# Fitting a nanobody to a Dysgonomonas polysaccharide deacetylase

How does a binder grip a surface built mostly from loops, where charged, polar and hydrophobic side chains lie close together? Covering a hydrophobic group can pay, but taking water away from a charge is costly unless a partner replaces it. That is the problem posed by our target, a polysaccharide deacetylase family protein from an unclassified Dysgonomonas. All structures and binding outcomes here are predictions from computed models, and none is measured.

Target sequence, possibly one domain of the protein: MFSADSVFEGAPSILKTLDKNKIKASFFLTGNCLRMKEHEPVIKEIIRKGHYVGGHSDKHLLYAPWGNRQQSLVSADSLINDLRQNMAELAKFGIDISKVHYYLPPYEWYNLSNVGLVEAQGQVVINFTSGLRTAADYTTPDMKNYMSSQQLIDQLFTFEKENGLNGGIILIHPGTHPTRTDKLYLRLDEIIKELKKKGYSFDRL

Starting nanobody: QVQLQESGGGLVQAGGSLRLSCAASGSLSSSFIGGWYRQAPGKQREFVAISQRRSIDYAGSVKGRFTISRDNAKNTVYLQMNSLEPEDTAVYYCNVLDLRQEYWGQGTQVTVSA

Co-folded model of the target and the binder:
């Protein structure tokens, strides 16, 4: 799965790699991402190629604090209105919202109250497989928690060896801060080829 | 590397006002999330207010009386507290979330006398 807010520079490269490998994948886009005119051509191409496109909120607001996940940081009305606006932005691209079943909360971080609100709007909360670290590709070298793309790949295959990846969901960001020059999405073909060697197949949601 | 310092707490009579400030001693991104929590004696820390991007939310008990604001140029978050009640007596903590990192201040005491 691929999730994006305002930065989306890797999307053309990802699409080329997915085409080369004959893979349909899943994209989760914020309203911020969808409103940026420079993203229109690649978003239309994602849709045309038959990838899943779902929501990642409208404004990418954090639902719960990192240190107290059970506390909600957004009101019920704010969450519902934001989700509706995210669906409206998807609909502007001609997406049939009645077929948009899966929703990825912003920052992939949420509580049971947030899930209940999303489900009341007729969507299913989805997330990447617990214990995978590829989502840390947002990190930059100046961060305390920085992980290089090689470290993320090594962790992915360590996890695969210990747990397997059948039915697993891998999250990669198709856009990251410019100071991260070590783009994980540029290593996507290598990851796909190694997983295919191990007998895995790939599918969209 | 980011340290938070709260100021503006103190003793005030019911119906009074206080303004809390939270200054960061480091670099924050322009998309940092600023918030306020409070803890009364013998109670759990509770959410008060949050400012993230252009969105603001409050706890129901303070809505309409408290106003959160921020100055991104100064890396500072404010809490304007009006119409204070004795039930608002607590230690108030600043919270900053930036680039998936969480920072807490040491707290400032607010005491509202009847």
């Amino acid at each position: 799965m691929f999730s994006a807010d305002s930065v989306f520079e890797g999307a053309p490269s990802i699409l080329k790699t997915l085409d080369k490998n004959k893979i349909k994948a899943s994209f989760f886009l914020t309203g911020n991402c969808l409103r940026m005119k420079e993203h229109e051509p690649v978003i239309k191409e994602i849709i045309r190629k038959g990838h899943y496109v779902g929501g990642h909120s409208d404004k990418h607001l954090l639902y719960a604090p990192w240190g107290n996940r059970q506390q909600s940081l957004v009101s019920a009305d704010s969450l519902i209105n934001d989700l509706r606006q995210n669906m409206a932005e998807l609909a502007k691209f001609g997406i049939d919202i009645s077929k948009v079943h899966y929703y990825l909360p912003p920052y992939e971080w949420y509580n049971l109250s947030n899930v209940g609100l999303v489900e009341a709007q007729g969507q299913v909360v989805i997330n990447f497989t617990s214990g995978l670290r590829t989502a840390a590709d947002y990190t930059t070298p100046d961060m305390k928690n920085y992980m290089s793309s090689q470290q993320l790949i090594d962790q992915l295959f360590t996890f695969e060896k210990e747990n397997g990846l059948n039915g697993g969901i891998i999250l990669i960001h198709p856009g990251t801060h410019p100071t991260r020059t070590d783009k994980l999405y540029l290593r996507l073909d290598e990851i796909i080829k190694e997983l295919k060697k191990k007998g895995y197949s790939f599918d969209r949601l | 590397q980011v340290q938070l310092q709260e100021s503006g707490g103190g003793l005030v009579q019911a119906g009074g006002s206080l303004r809390l400030s939270c200054a960061a001693s480091g670099s924050l991104s322009s998309s940092f999330i600023g918030g306020w929590y409070r803890q009364a004696p013998g109670k759990q820390r509770e959410f008060v207010a949050i400012s993230q991007r252009r969105s603001i939310d409050y706890a129901g008990s303070v809505k309409g009386r408290f106003t959160i604001s921020r100055d991104n140029a100064k890396n500072t978050v404010y809490l304007q507290m009006n119409s204070l009640e004795p039930e608002d007596t607590a230690v108030y903590y600043c919270n900053v979330l930036d680039l998936r990192q969480e920072y807490w201040g040491q707290g400032t005491q607010v005491t509202v006398s009847a």

Numbering runs sequentially along each chain, with no antibody scheme. Each variant is built on and compared with the template, the best design so far. The first template is the starting nanobody, which the model cannot place reliably on the target.

## S31I and R100G

Is the S31I, R100G variant better, worse or the same as the template for binding?

Prediction: Worse.

The binder trades a hydroxyl for a hydrophobic branch in CDR1 and loses a long, positive side chain in CDR3. Neither design settles into a trustworthy position, so contacts cannot explain the decline. We keep the template.

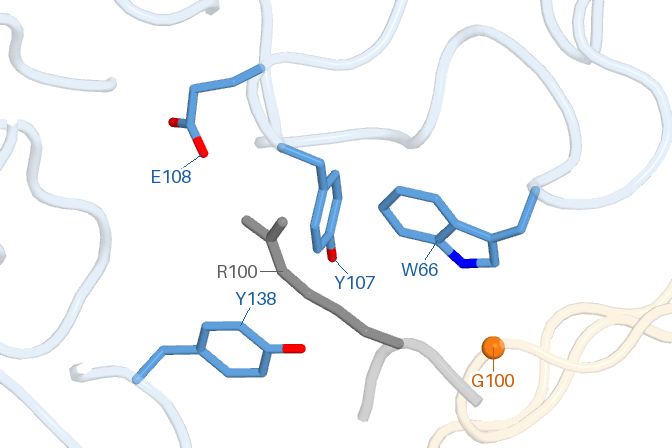
R100G near target W66, Y107, E108 and Y138, with the old side chain gray, the new one orange and target residues blue. Throughout, dashed lines are the polar contacts of just the one model drawn; a bond that most other predictions lack is treated as absent in the text.

## F32Y and L99G

What is the expected outcome of F32Y with L99G?

Prediction: Probably diminished binding.

The binder's CDR1 ring gains a hydroxyl, while CDR3 gives up a leucine for flexible glycine. Placement remains uncertain, leaving no contact to blame, and both substitutions are dropped.

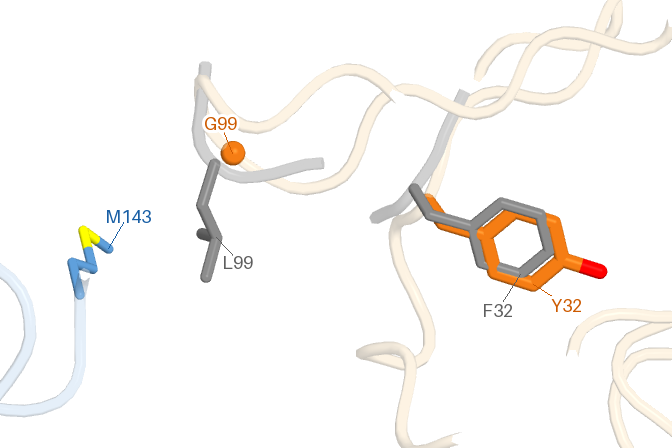
L99G and F32Y, with target M143.

## I33K and E102A

How do I33K and E102A look for binding?

Prediction: Poor; binding deteriorates.

Adding a lysine to CDR1 and removing a glutamate from CDR3 makes the binder more positive. The model still cannot say where it sits, so the cause stays open. The template stands.

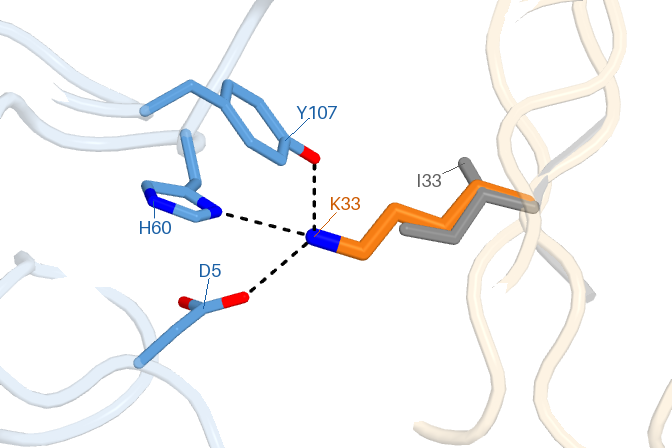
I33K near target D5, H60 and Y107, with the old binder laid onto the new pose.

## R100K and Q101D

What do R100K and Q101D do to the binder's affinity?

Prediction: They lower it.

In CDR3, one positive group replaces another and a neutral amide becomes an acid. Again there is no dependable interface to interpret, and neither is kept.

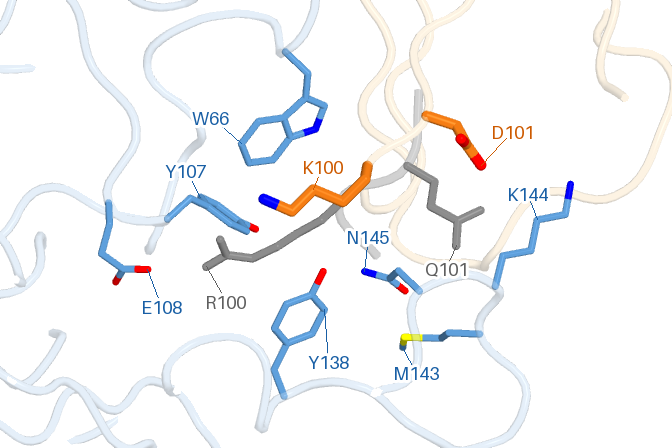
R100K and Q101D, with target W66, Y107, E108, Y138, M143, K144 and N145.

## S55V and L99R

Does the S55V, L99R variant bind better, worse or the same?

Prediction: Far better.

Now the model places the binder with confidence. In CDR3, R99 forms a salt bridge with target D142, hydrogen-bonds to T140 and H177, and lies against M143 and H177. Arginine suits such a mixed patch, offering a charged tip for the acid and a hydrocarbon stem for the methionine. In CDR2, V55 rests against target K59 and L61.

Either substitution could be helping, and we cannot divide the credit. Both enter the new template.

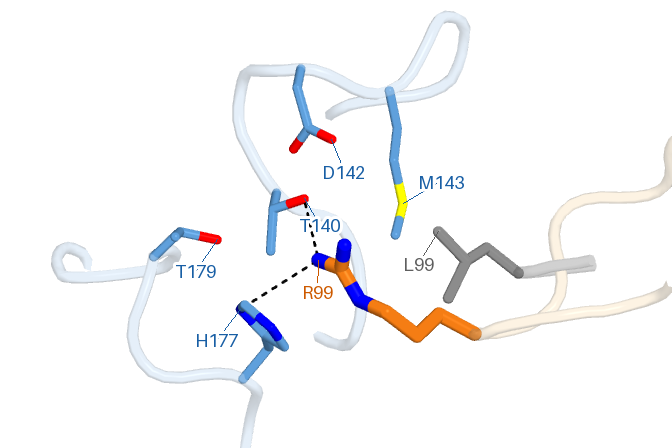
L99R among target T140, D142, M143, H177 and T179.

## I56T and L97I

What should we expect from I56T with L97I?

Prediction: Probably improved binding.

In CDR2, I56 has no lasting contact, whereas the more polar T56 grazes S78 on a target helix. In CDR3, L97 sits against target W66, and I97 brushes both W66 and L62. The binder's I33 also gains contact with target L62. These small shifts may reflect a better seating around the hydrophobic residues, though no single one clearly explains the gain. This variant becomes the template.

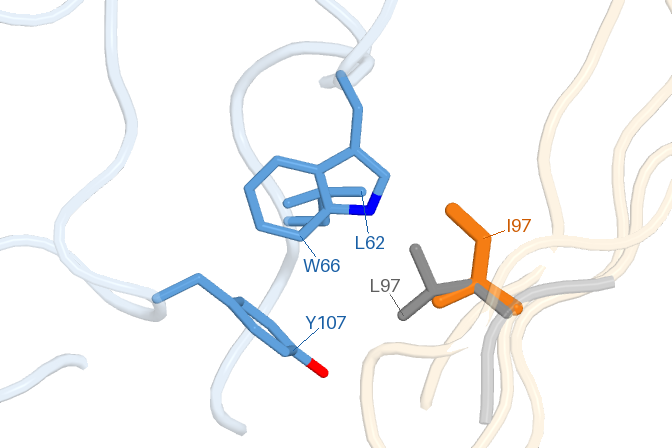
L97I beside target L62, W66 and Y107.

## S31T and R54G

How does S31T with R54G look for binding?

Prediction: Promising; binding improves.

Neither binder position, 31 in CDR1 or 54 in CDR2, touches the target consistently before or after, so contacts do not explain this result. Glycine might let CDR2 turn more easily, but that is conjecture. We carry both substitutions forward.

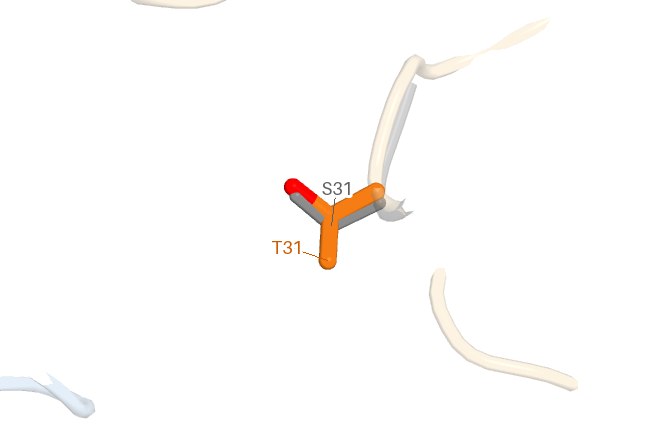
S31T, with no target residue close enough to be drawn.

## D57M and I97R

What happens to affinity with D57M and I97R?

Prediction: It falls.

The template's D57, in CDR2, lies against target V74 and S75 and hydrogen-bonds to the S75 backbone and to the S75 and S78 side chains. Methionine touches L73 and V74 but makes none of those bonds. In CDR3, R97 extends beyond target W66 to L62 and P65, bringing a charge into nonpolar company.

The binder's R100 and Q101 gain hydrogen bonds to the target's Y107 backbone and N145 respectively, while its R53 stops leaning on target K59. The gains apparently fail to repay the lost serine bonds, the poorly matched charge, or both. The template stays.

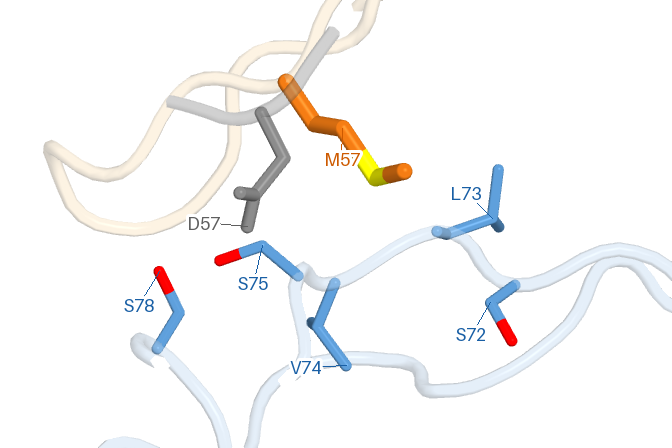
D57M beside target S72, L73, V74, S75 and S78.

## R53T and I97Y

Is the R53T, I97Y variant a better, worse or equal binder?

Prediction: Far worse.

In CDR2, R53 makes a salt bridge with target D5, hydrogen-bonds to the K59 backbone and rests along K59 and L61. Threonine keeps only a glancing contact with K59. In CDR3, Y97 reaches target L62 and P65 as well as W66, while the binder's Q101 loses target M143.

The lost bonds may be costly, or the bulky ring may displace CDR3. We discard both substitutions.

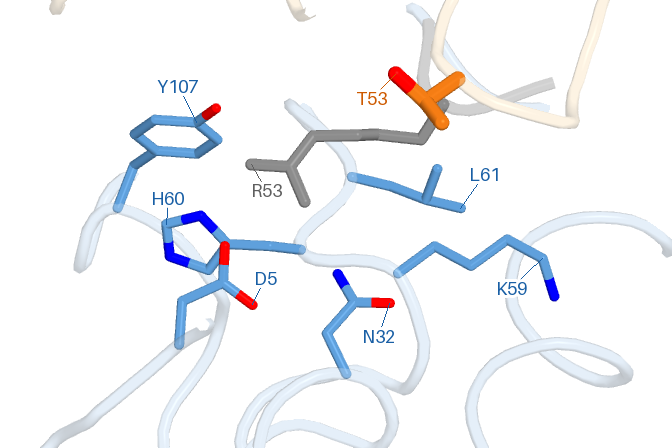
R53T near target D5, N32, K59, H60, L61 and Y107.

## I33L and R53S

What outcome is expected for I33L with R53S?

Prediction: Probably about the same binding.

In CDR1, L33 meets target L62 just as isoleucine does. The binder's S53 loses target D5 and L61, yet still lies against K59 and hydrogen-bonds to its backbone. Unless leucine is compensating, the D5 salt bridge seems dispensable. The backbone bond, which serine keeps and threonine loses, may matter more. With no clear gain, the template is unchanged.

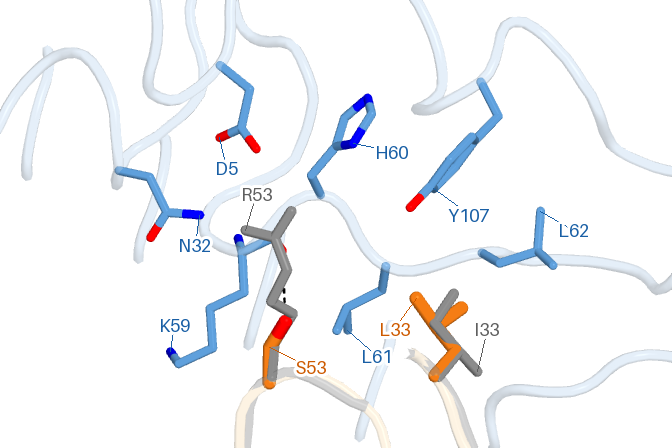
R53S and I33L, with target D5, N32, K59, H60, L61, L62 and Y107.

## I97L and R99L

How do I97L and R99L look for binding?

Prediction: Poor; binding weakens.

Both CDR3 positions return to their starting residues. L97 keeps the contact with target W66, but L99 gives up the D142 salt bridge and the H177 contact, and only skims M143. The binder's R100 also loses its salt bridge with target E108, and Q101 leaves M143, although R53 gains a hydrogen bond to target Y107.

R99 plausibly steadies its neighbors, but reversing the earlier change at 97 could also contribute. The template keeps I97 and R99.

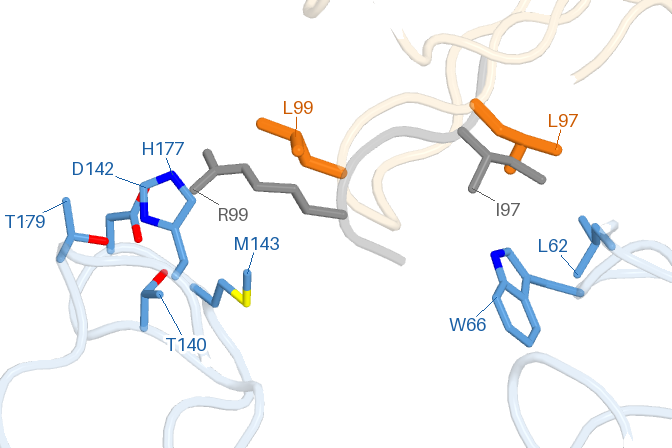
R99L and I97L, with target L62, W66, T140, D142, M143, H177 and T179.

## Q52V and Q101W

What do Q52V and Q101W do to affinity?

Prediction: They lower it sharply.

In the template, Q52 of CDR2 fits against target L61 and L62 and hydrogen-bonds to the L62 backbone, while Q101 of CDR3 touches target M143. The variant can no longer be placed reliably. Valine's side chain cannot make that bond, and tryptophan may be too large, so either could be responsible. Both glutamines stay.

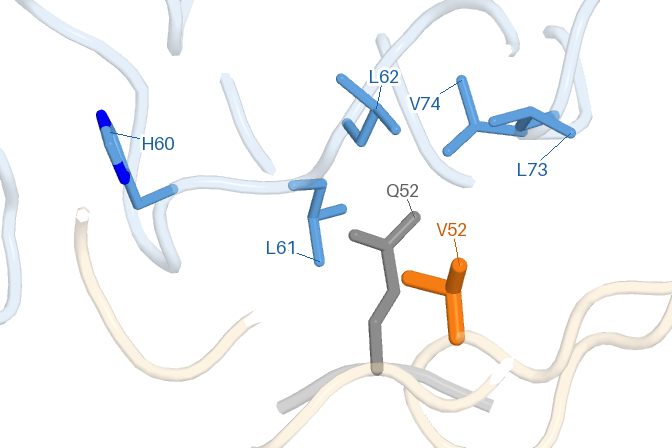
Q52V near target H60, L61, L62, L73 and V74.

## V55S and R100Y

Is binding better, worse or the same with V55S and R100Y?

Prediction: Worse.

In CDR2, S55 still touches target L61, though with less hydrophobic surface than valine. In CDR3, R100 lies against target Y107 and Y138 while pairing with E108. Tyrosine keeps both ring contacts but cannot form the salt bridge. The binder's D57 and R99 also lose close contact with target S75 and M143 respectively.

This suggests that the patch favors a positive charge as well as a flat face, though V55S may share the blame. Neither substitution is adopted.

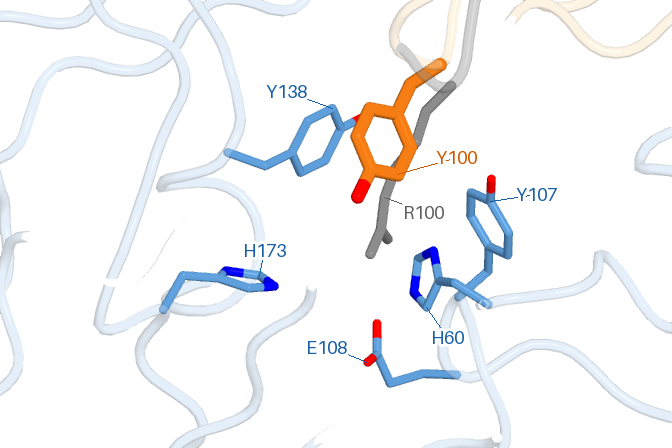
R100Y among target H60, Y107, E108, Y138 and H173.

## Q52L and R100L

What is the likely outcome of Q52L with R100L?

Prediction: Probably greatly diminished binding.

The model loses confidence in where the binder sits. Leucine side chains can supply neither the hydrogen bond from binder Q52 to the target's L62 backbone nor the salt bridge from binder R100 to target E108. Both hydrophobic replacements at 52 accompany a lost placement, which points to the amide's value, although each comes with a second substitution. The template holds.

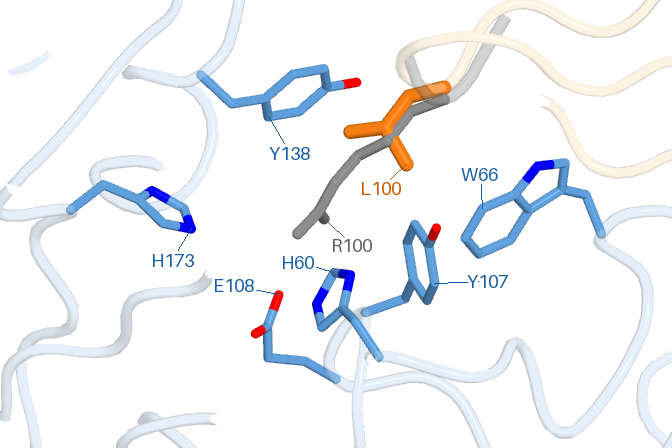
R100L near target H60, W66, Y107, E108, Y138 and H173, with the variant laid onto the earlier design's pose.

## I33E and R53G

How does I33E with R53G look for binding?

Prediction: Very poor; binding deteriorates sharply.

In CDR1, E33 hydrogen-bonds to target Y107 but gives up isoleucine's hydrophobic contact with L62. In CDR2, G53 only grazes target K59 and L61, losing both the D5 salt bridge and the K59 backbone bond. Since serine seems tolerated at 53, the likelier culprits are the missing backbone bond, a charge near L62, or the two together. Neither substitution is kept.

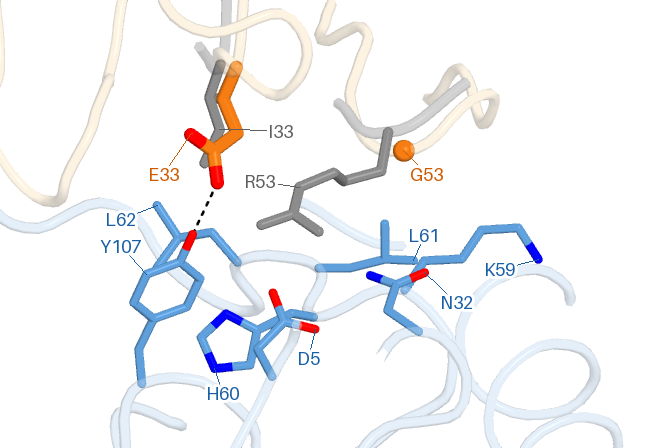
R53G and I33E, with target D5, N32, K59, H60, L61, L62 and Y107.

## What this target wants from a binder

The best design overall carries S31T, R54G, S55V, I56T, L97I and L99R. It has a confidently modeled interface and is predicted to bind far better than the start.

Final sequence: QVQLQESGGGLVQAGGSLRLSCAASGSLSSTFIGGWYRQAPGKQREFVAISQRGVTDYAGSVKGRFTISRDNAKNTVYLQMNSLEPEDTAVYYCNVIDRRQEYWGQGTQVTVSA

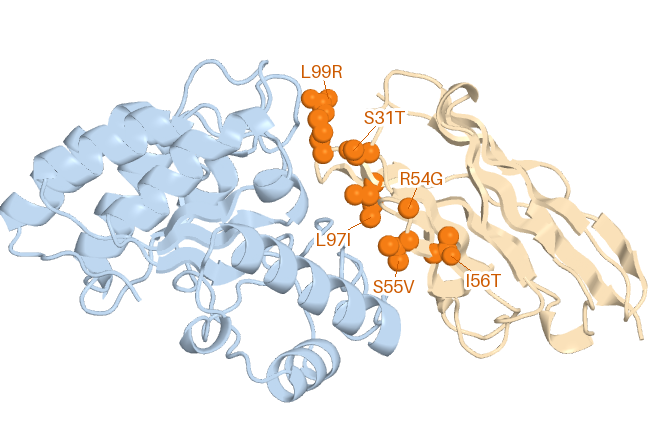
The whole final complex, with the target pale blue, the binder pale orange and side chains that differ from the start as orange spheres.

Because substitutions come in pairs, each preference is an inference. In CDR3, the predictions favor arginines at 99 and 100, pairing with target D142 and E108 while lying against M143 and H177, and Y107 and Y138, respectively. The binder's Q101 adds contact with target M143.

In CDR2, they favor side chains that hydrogen-bond to the target's backbone: glutamine at 52 for L62, arginine or serine at 53 for K59, and aspartate at 57 for S75, with further bonds to the S75 and S78 hydroxyls.

Around these, the predictions favor modest hydrophobic residues: isoleucine or leucine at 33 against target L62, valine at 55 against L61, and isoleucine at 97 against W66. The binder's framework F47 covers target Q71 and L73, and its I50 also meets L73, though neither is varied here.

They discourage a charge at 33, a bulky residue at 97, and trading the polar anchors for hydrophobic side chains, even where the replacement still touches the target.